# Nanobody substitutions against a Synergistaceae heavy-metal-associated domain

The target is the heavy-metal-associated domain-containing protein from a Synergistaceae bacterium.

Target sequence: MAQFVFSVPDMSCGHCKMRIAKALEEKGFTRFDISVEEKTVTVDAPDAGAVKAAIEDAGYDADLKA

Starting nanobody, numbered sequentially along the chain: QVQLVESGGGLVQPGGSLRLSCAASGFTLSNYYMSWVRQAPGEGFEWVSSILRSGYTVDGDSAKGRFTTSRDDAKNTLYLQMSNLQPEDTGVYYCATDVGPDLEDESGSWGQGTQVTVSS

Predicted structure:
């Protein structure tokens, strides 16, 4: 388990946040935080690629920051 | 047998507060993401907020900073605490299962709604 932070510049509102949160939960990620203000998604996961894929499946580009 | 029943609505003055309840029967709330949705007179539905199965909450823009969504798993009940209510918050408030912010692409169970009227 590691914590990954993604930049999600196209996330602009609560609707975007909900779409991303739903996608993460559907993929089984249980610990995450989403900030519309900072345009970031922080997830505790074993693999950053799976997190990136989940965010992109929700319709948003995601770039790993850390 | 699946049923959602909203309550707690009423008439309040601008700036006032209300707590809405949504009691579920026939299923366990925490197995679904739950949403509050409202409809103003003569308007379409507006997504207010959601709570995911994990308890993570997401607010719509109109609710941000004023409304708090919570869930009591022991009572199988969803809550919406509303504060600083304004006339534009007037409408019927529904709780629903599996209804997301777009509303059009999902089907789920809806309650009958509870009326909230904000007027002096």
């Amino acid at each position: 388990m590691a914590q990954f932070v993604f930049s999600v510049p196209d996330m602009s509102c609560g609707h975007c946040k909900m779409r991303i949160a739903k996608a993460l939960e559907e993929k089984g990620f249980t610990r995450f935080d989403i900030s519309v203000e900072e345009k970031t998604v922080t997830v505790d996961a074993p693999d950053a690629g799976a997190v990136k894929a989940a965010i992109e499946d929700a319709g948003y580009d995601a770039d790993l920051k850390a | 047998q699946v049923q959602l029943v909203e309550s707690g609505g009423g008439l309040v003055q601008p700036g006032g507060s209300l707590r809405l309840s949504c009691a579920a029967s026939g299923f366990t709330l925490s197995n679904y993401y739950m949403s509050w949705v409202r409809q103003a007179p003569g308007e379409g539905f507006e997504w207010v907020s959601s709570i995911l199965r994990s308890g993570y909450t997401v607010d719509g823009d109109s609710a941000k900073g004023r409304f708090t969504t919570s869930r009591d798993d022991a009572k199988n009940t969803l809550y919406l605490q509303m504060s600083n209510l304004q006339p534009e918050d007037t409408g019927v408030y529904y709780c629903a299962t599996d209804v997301g912010p777009d509303l059009e692409d999902e089907s789920g169970s809806w309650g009958q709604g509870t009326q909230v009227t904000v007027s002096s």

None of these binders was made or tested, and all structures and binding effects are computed predictions.

## Around target Met18

Predicted binding after Y33W+S50M+V58Q was far worse than that of the starting design, the first baseline. All three original side chains had touched target Met18, with binder Tyr33 also hydrogen bonding to target Lys22 and binder Val58 lying against target Lys17. The mutant had no reliable pose. Three larger side chains may have crowded the patch, but none could be blamed individually.

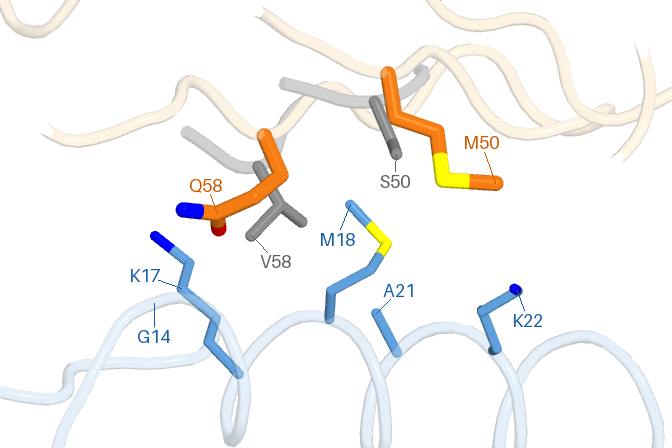
V58Q and S50M near target Lys17 and Met18, with old side chains gray, new ones orange and target residues blue. Each close-up shows one of several predicted models, with close polar atoms joined by dashes; the description keeps to bonds found in a majority of the models.

Following Y33F+L52V, predicted binding was reduced. Phenylalanine lacks the hydroxyl that had bonded to target Lys22, and valine is shorter than the leucine that had spanned target Met18, Ala21 and Glu25. Lost reach was a plausible cause, though no dependable pose emerged to confirm it.

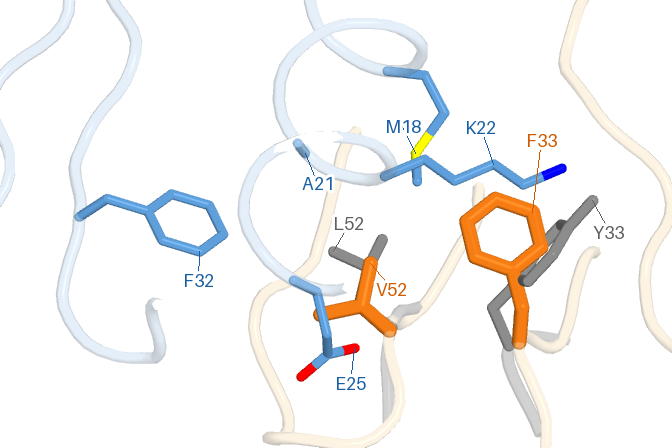
L52V and Y33F beside target Met18, Ala21, Lys22 and Glu25.

Y56F+D102W was also predicted to make the nanobody bind worse. Binder Tyr56 had rested against target Lys17, Ala21, Phe32 and Asp33 and hydrogen bonded to the Ile34 backbone. In CDR3, Asp102 had formed a salt bridge with target Arg19. The mutant could not be placed with confidence, and removing either polar group could have been responsible.

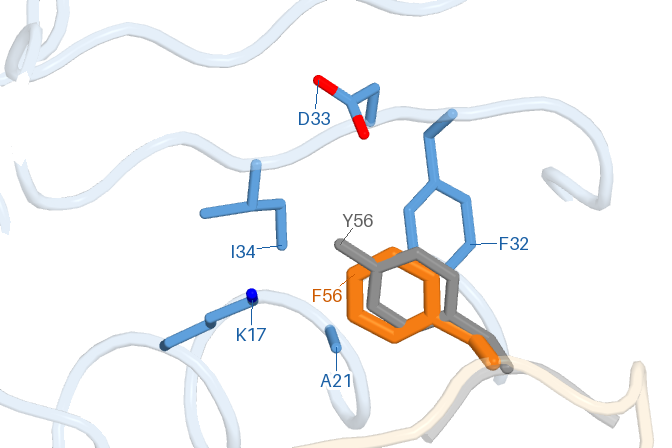
Y56F among target Lys17, Ala21, Phe32, Asp33 and Ile34.

## Facing target Lys22 and Glu25

L52M left predicted binding about as it was. Methionine, similarly hydrophobic, covered the same target Met18, Ala21 and Glu25. Binder Arg53 gained a hydrogen bond to the target's Glu25 backbone, while binder Tyr33 and Asp61 lost theirs to target Lys22 and Gly14, and binder Tyr56 lost touch with target Ala21. The baseline stayed.

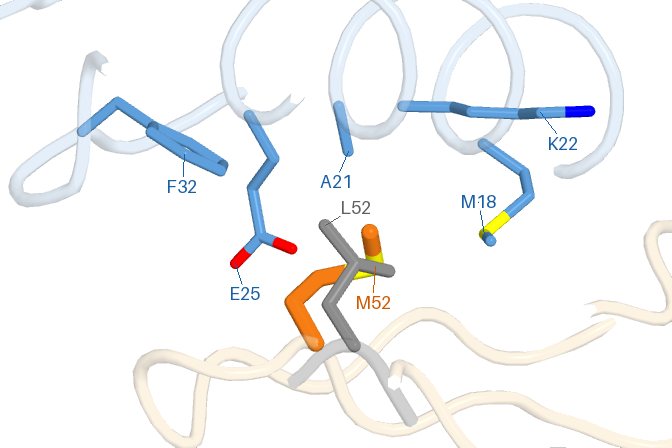
L52M beside target Met18, Ala21 and Glu25.

Modelled binding after R53K was on par with the baseline, which was retained. Lysine kept the backbone hydrogen bond and packing with target Glu25 but not the salt bridge, suggesting that this bridge contributed little. Binder Asp61 again lost its bond to target Gly14.

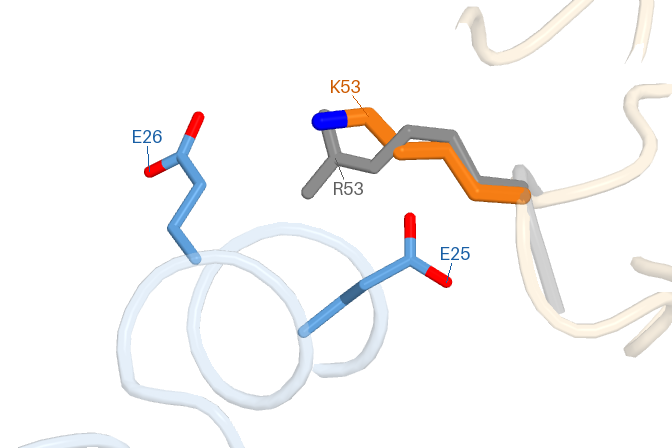
R53K near target Glu25 and Glu26.

With L52M+D59M+E106D, predicted binding was enhanced, and this mutant became the baseline. Binder Met52 now reached target Lys22 as well as Met18, Ala21 and Glu25, although binder Tyr56 left target Ala21. Binder position 59 only grazed target Gly14 before and after, and 106 made no lasting contact. Since L52M alone had been neutral, the gain presumably involved the other substitutions, in a way the contacts did not reveal.

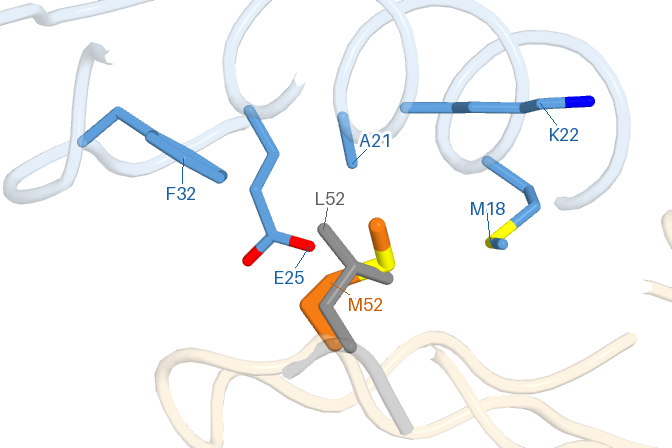
L52M with target Met18, Ala21, Lys22 and Glu25.

Y33F+R53Y+T57Y made the nanobody bind far worse in the model, with no trustworthy pose. It removed the hydroxyl bonded to target Lys22 and the positive charge facing target Glu25, and put a large ring where binder Thr57 had merely brushed target Lys17. Their effects could not be separated here.

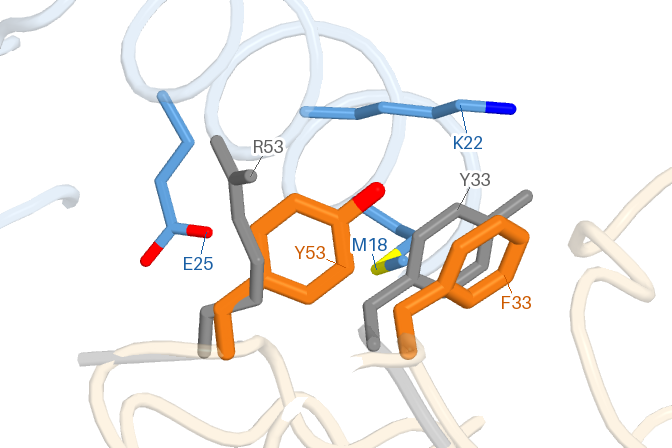
Y33F and R53Y near target Met18, Lys22 and Glu25.

Y33F alone strengthened predicted binding and was carried forward. The CDR1 ring still lay against target Met18 and Lys22, without the hydrogen bond, while binder Met52 lost its Lys22 contact. A plain hydrophobic ring apparently suited methionine and the lysine's carbon chain. This pointed toward the accompanying substitutions in both earlier Y33F mutants, though the first had a different background.

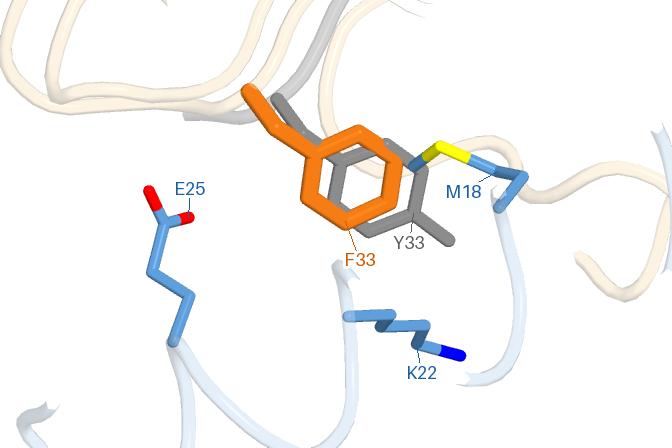
Y33F against target Met18 and Lys22, with Glu25 nearby.

## Between target Lys17 and the strand

Predicted binding after Y56H fell far below the baseline. Binder Tyr56 had bridged target Lys17 in the helix and Phe32 and Asp33 in the strand, while bonding to the Ile34 backbone. Histidine can form hydrogen bonds but is shorter, so it probably could not both fill the site and reach that backbone. Its pose was uncertain.

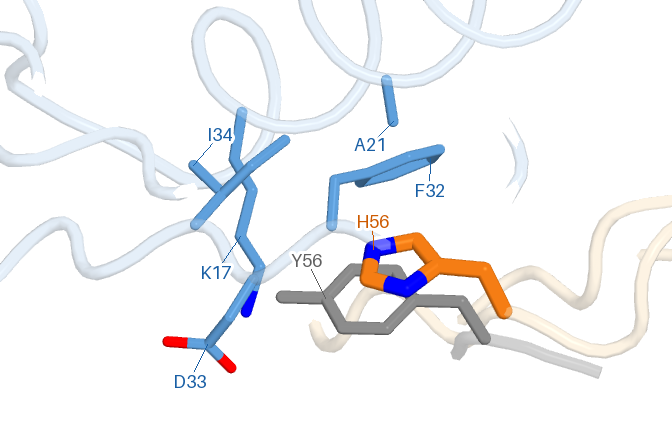
Y56H near target Lys17, Phe32, Asp33 and Ile34.

Following S50H+V58I, predicted binding was greatly reduced, and no convincing complex formed. Binder Ser50 had touched target Met18, and binder Val58 had touched both Lys17 and Met18. Both replacements were larger, again suggesting limited room, without showing which mattered.

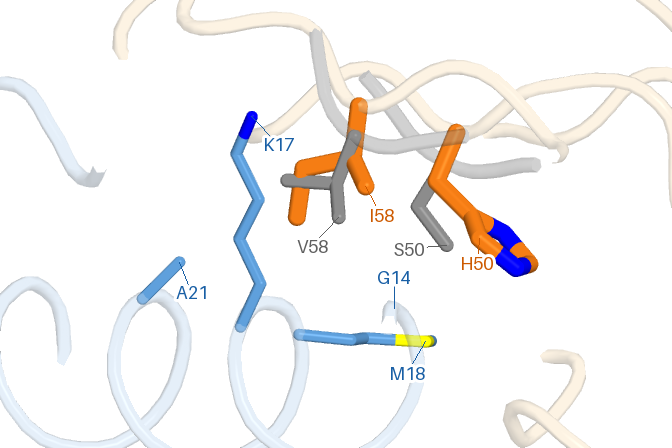
V58I and S50H beside target Lys17 and Met18.

Y56R was predicted to make the nanobody bind far worse, and left its placement unresolved. Arginine offers length and hydrogen bond donors, but it replaced the ring lying against target Phe32 with a flexible chain and brought positive charge near target Lys17. Polar reach alone seemed insufficient.

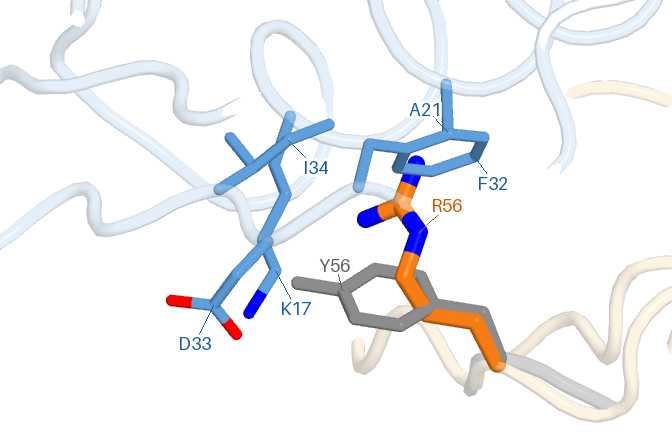
Y56R laid onto the earlier design's pose, near target Lys17, Phe32, Asp33 and Ile34.

Y56I+V58A sharply weakened predicted binding. Isoleucine could not reproduce tyrosine's bond to target Ile34, and alanine offered less surface to target Lys17 and Met18. With no reliable pose, a loss of close fit at either site remained an inference.

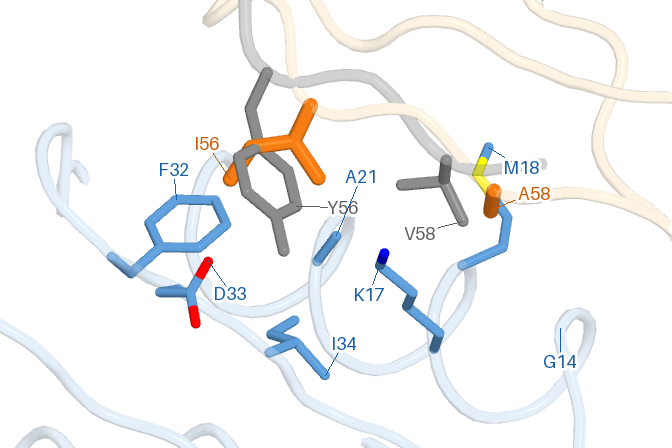
Y56I and V58A near target Lys17, Met18, Phe32 and Ile34.

## Across CDR2 and CDR3

Computed binding after R53L+S54T+V58S was far worse than the baseline's, with no settled pose. Binder Ser54, originally hydrogen bonded to target Glu25, by now only skimmed Glu25 and Thr30. Leucine removed the charge facing Glu25, and serine put a small polar group where valine had met target Lys17 and Met18. Either seemed a likelier cause than S54T, but none was isolated.

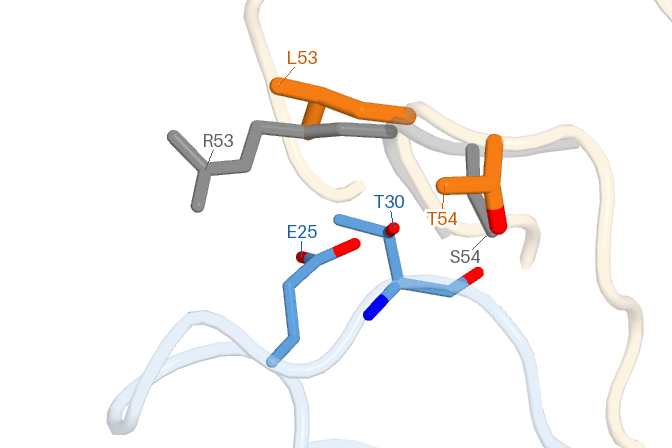
R53L and S54T laid onto the earlier design's pose, near target Glu25 and Thr30.

Following T57I+E104P, predicted binding was enhanced, giving a new baseline. Neither new side chain contacted the target consistently, although binder Thr57 had grazed target Lys17. Elsewhere, binder Asp102 gained packing against target Arg19, and binder Pro101 lost its backbone hydrogen bond to target His15. Proline may have stiffened CDR3, but the contacts did not establish which substitution helped.

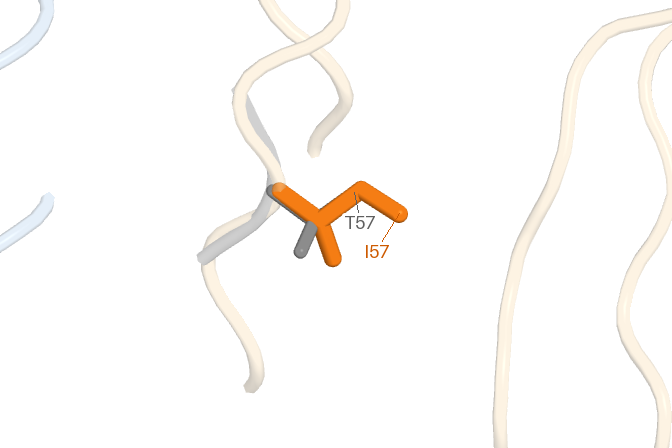
T57I, with no target residue close enough to draw.

S50G+Y56D was expected to make the nanobody bind far worse, and yielded no credible pose. Glycine removed the side chain touching target Met18. Binder Tyr56 had by then added a hydrogen bond to target Asp33, so aspartate both removed the ring and placed a negative charge near another, probably unfavorably.

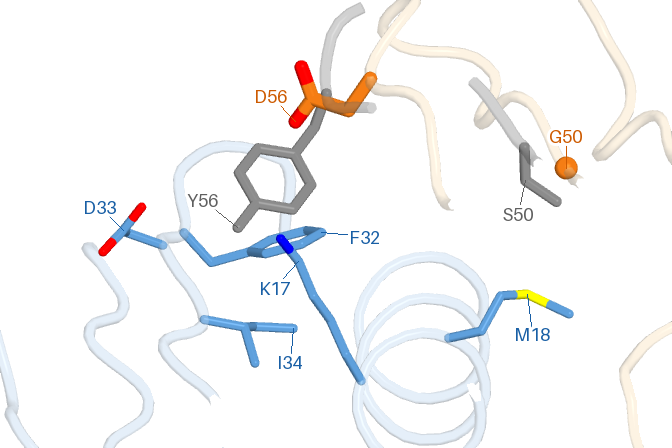
Y56D and S50G near target Lys17, Met18, Phe32, Asp33 and Ile34.

D102E weakened predicted binding. Glutamate kept the salt bridge to target Arg19 but lost aspartate's packing against it, and binder Tyr56 lost its bond to target Asp33. With charge unchanged, the extra methylene presumably spoiled the fit.

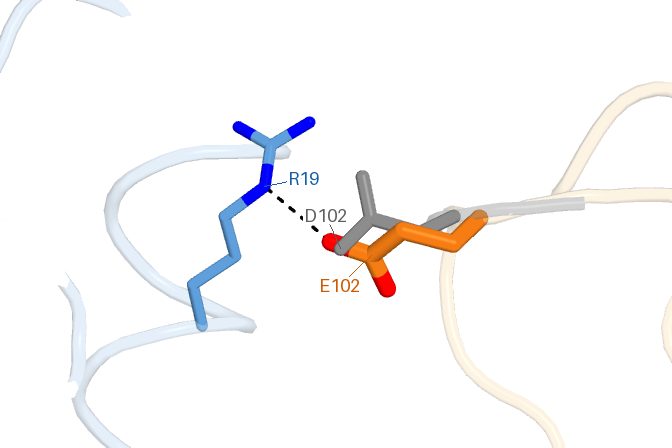
D102E facing target Arg19.

Predicted binding after V58E was far worse than the baseline's. Valine had nestled against target Lys17 and Met18. Glutamate might seem a natural partner for lysine, but no well-defined pose resulted, suggesting that this spot suited a compact nonpolar group better than a longer, charged one.

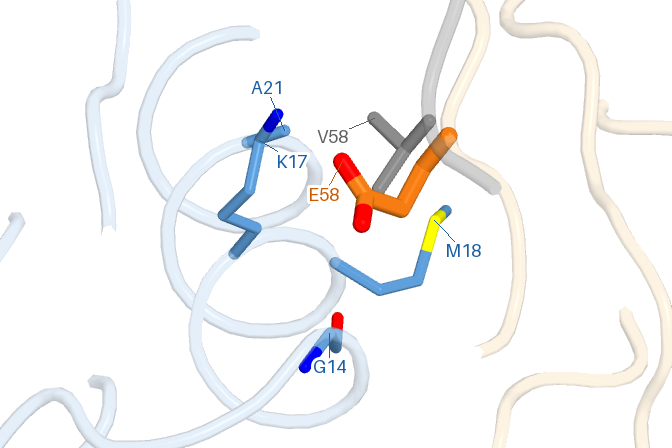
V58E beside target Lys17 and Met18.

## The whole interface

The best design carried Y33F+L52M+T57I+D59M+E104P+E106D. It had a confidently modelled interface and was predicted to bind far better than the start.

Final sequence: QVQLVESGGGLVQPGGSLRLSCAASGFTLSNYFMSWVRQAPGEGFEWVSSIMRSGYIVMGDSAKGRFTTSRDDAKNTLYLQMSNLQPEDTGVYYCATDVGPDLPDDSGSWGQGTQVTVSS

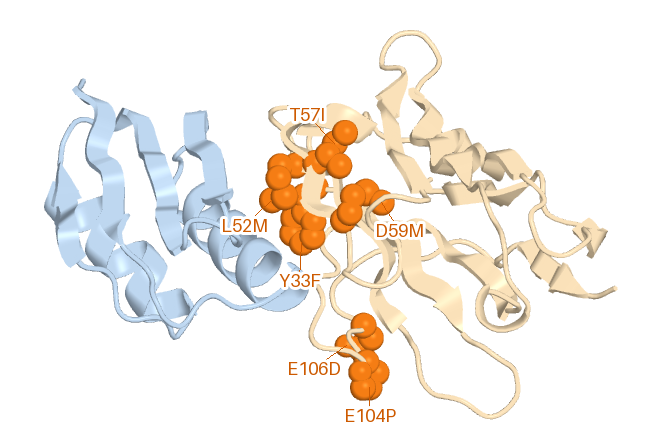
The final complex, with the target pale blue, the binder pale orange and side chains that differ from the start as orange spheres.

The predictions favored a close, largely hydrophobic fit around target Met18, supplied by binder Phe33, Trp47, Ser50, Met52, Val58 and Pro101. Phenylalanine beat tyrosine at 33, and leucine and methionine both served at 52. Every mutant altering Ser50 or Val58 fared far worse, although only V58E was tried alone. Binder Tyr56 seemed to need both ring and hydroxyl to join target Lys17 to the Phe32–Ile34 strand, and no mutant replacing it held up.

Around this core, the predictions favored aspartate over glutamate at binder 102 against target Arg19, and accepted arginine or lysine at binder 53 against target Glu25. The framework's Asp61 and Lys64, never varied, engaged target Gly14 and Glu37. Binder positions 57, 59, 104 and 106 offered room for change, though their contributions were never isolated. The predictions argued against replacing Tyr56, crowding or hollowing out the Met18 patch, and putting a negative charge at binder 58.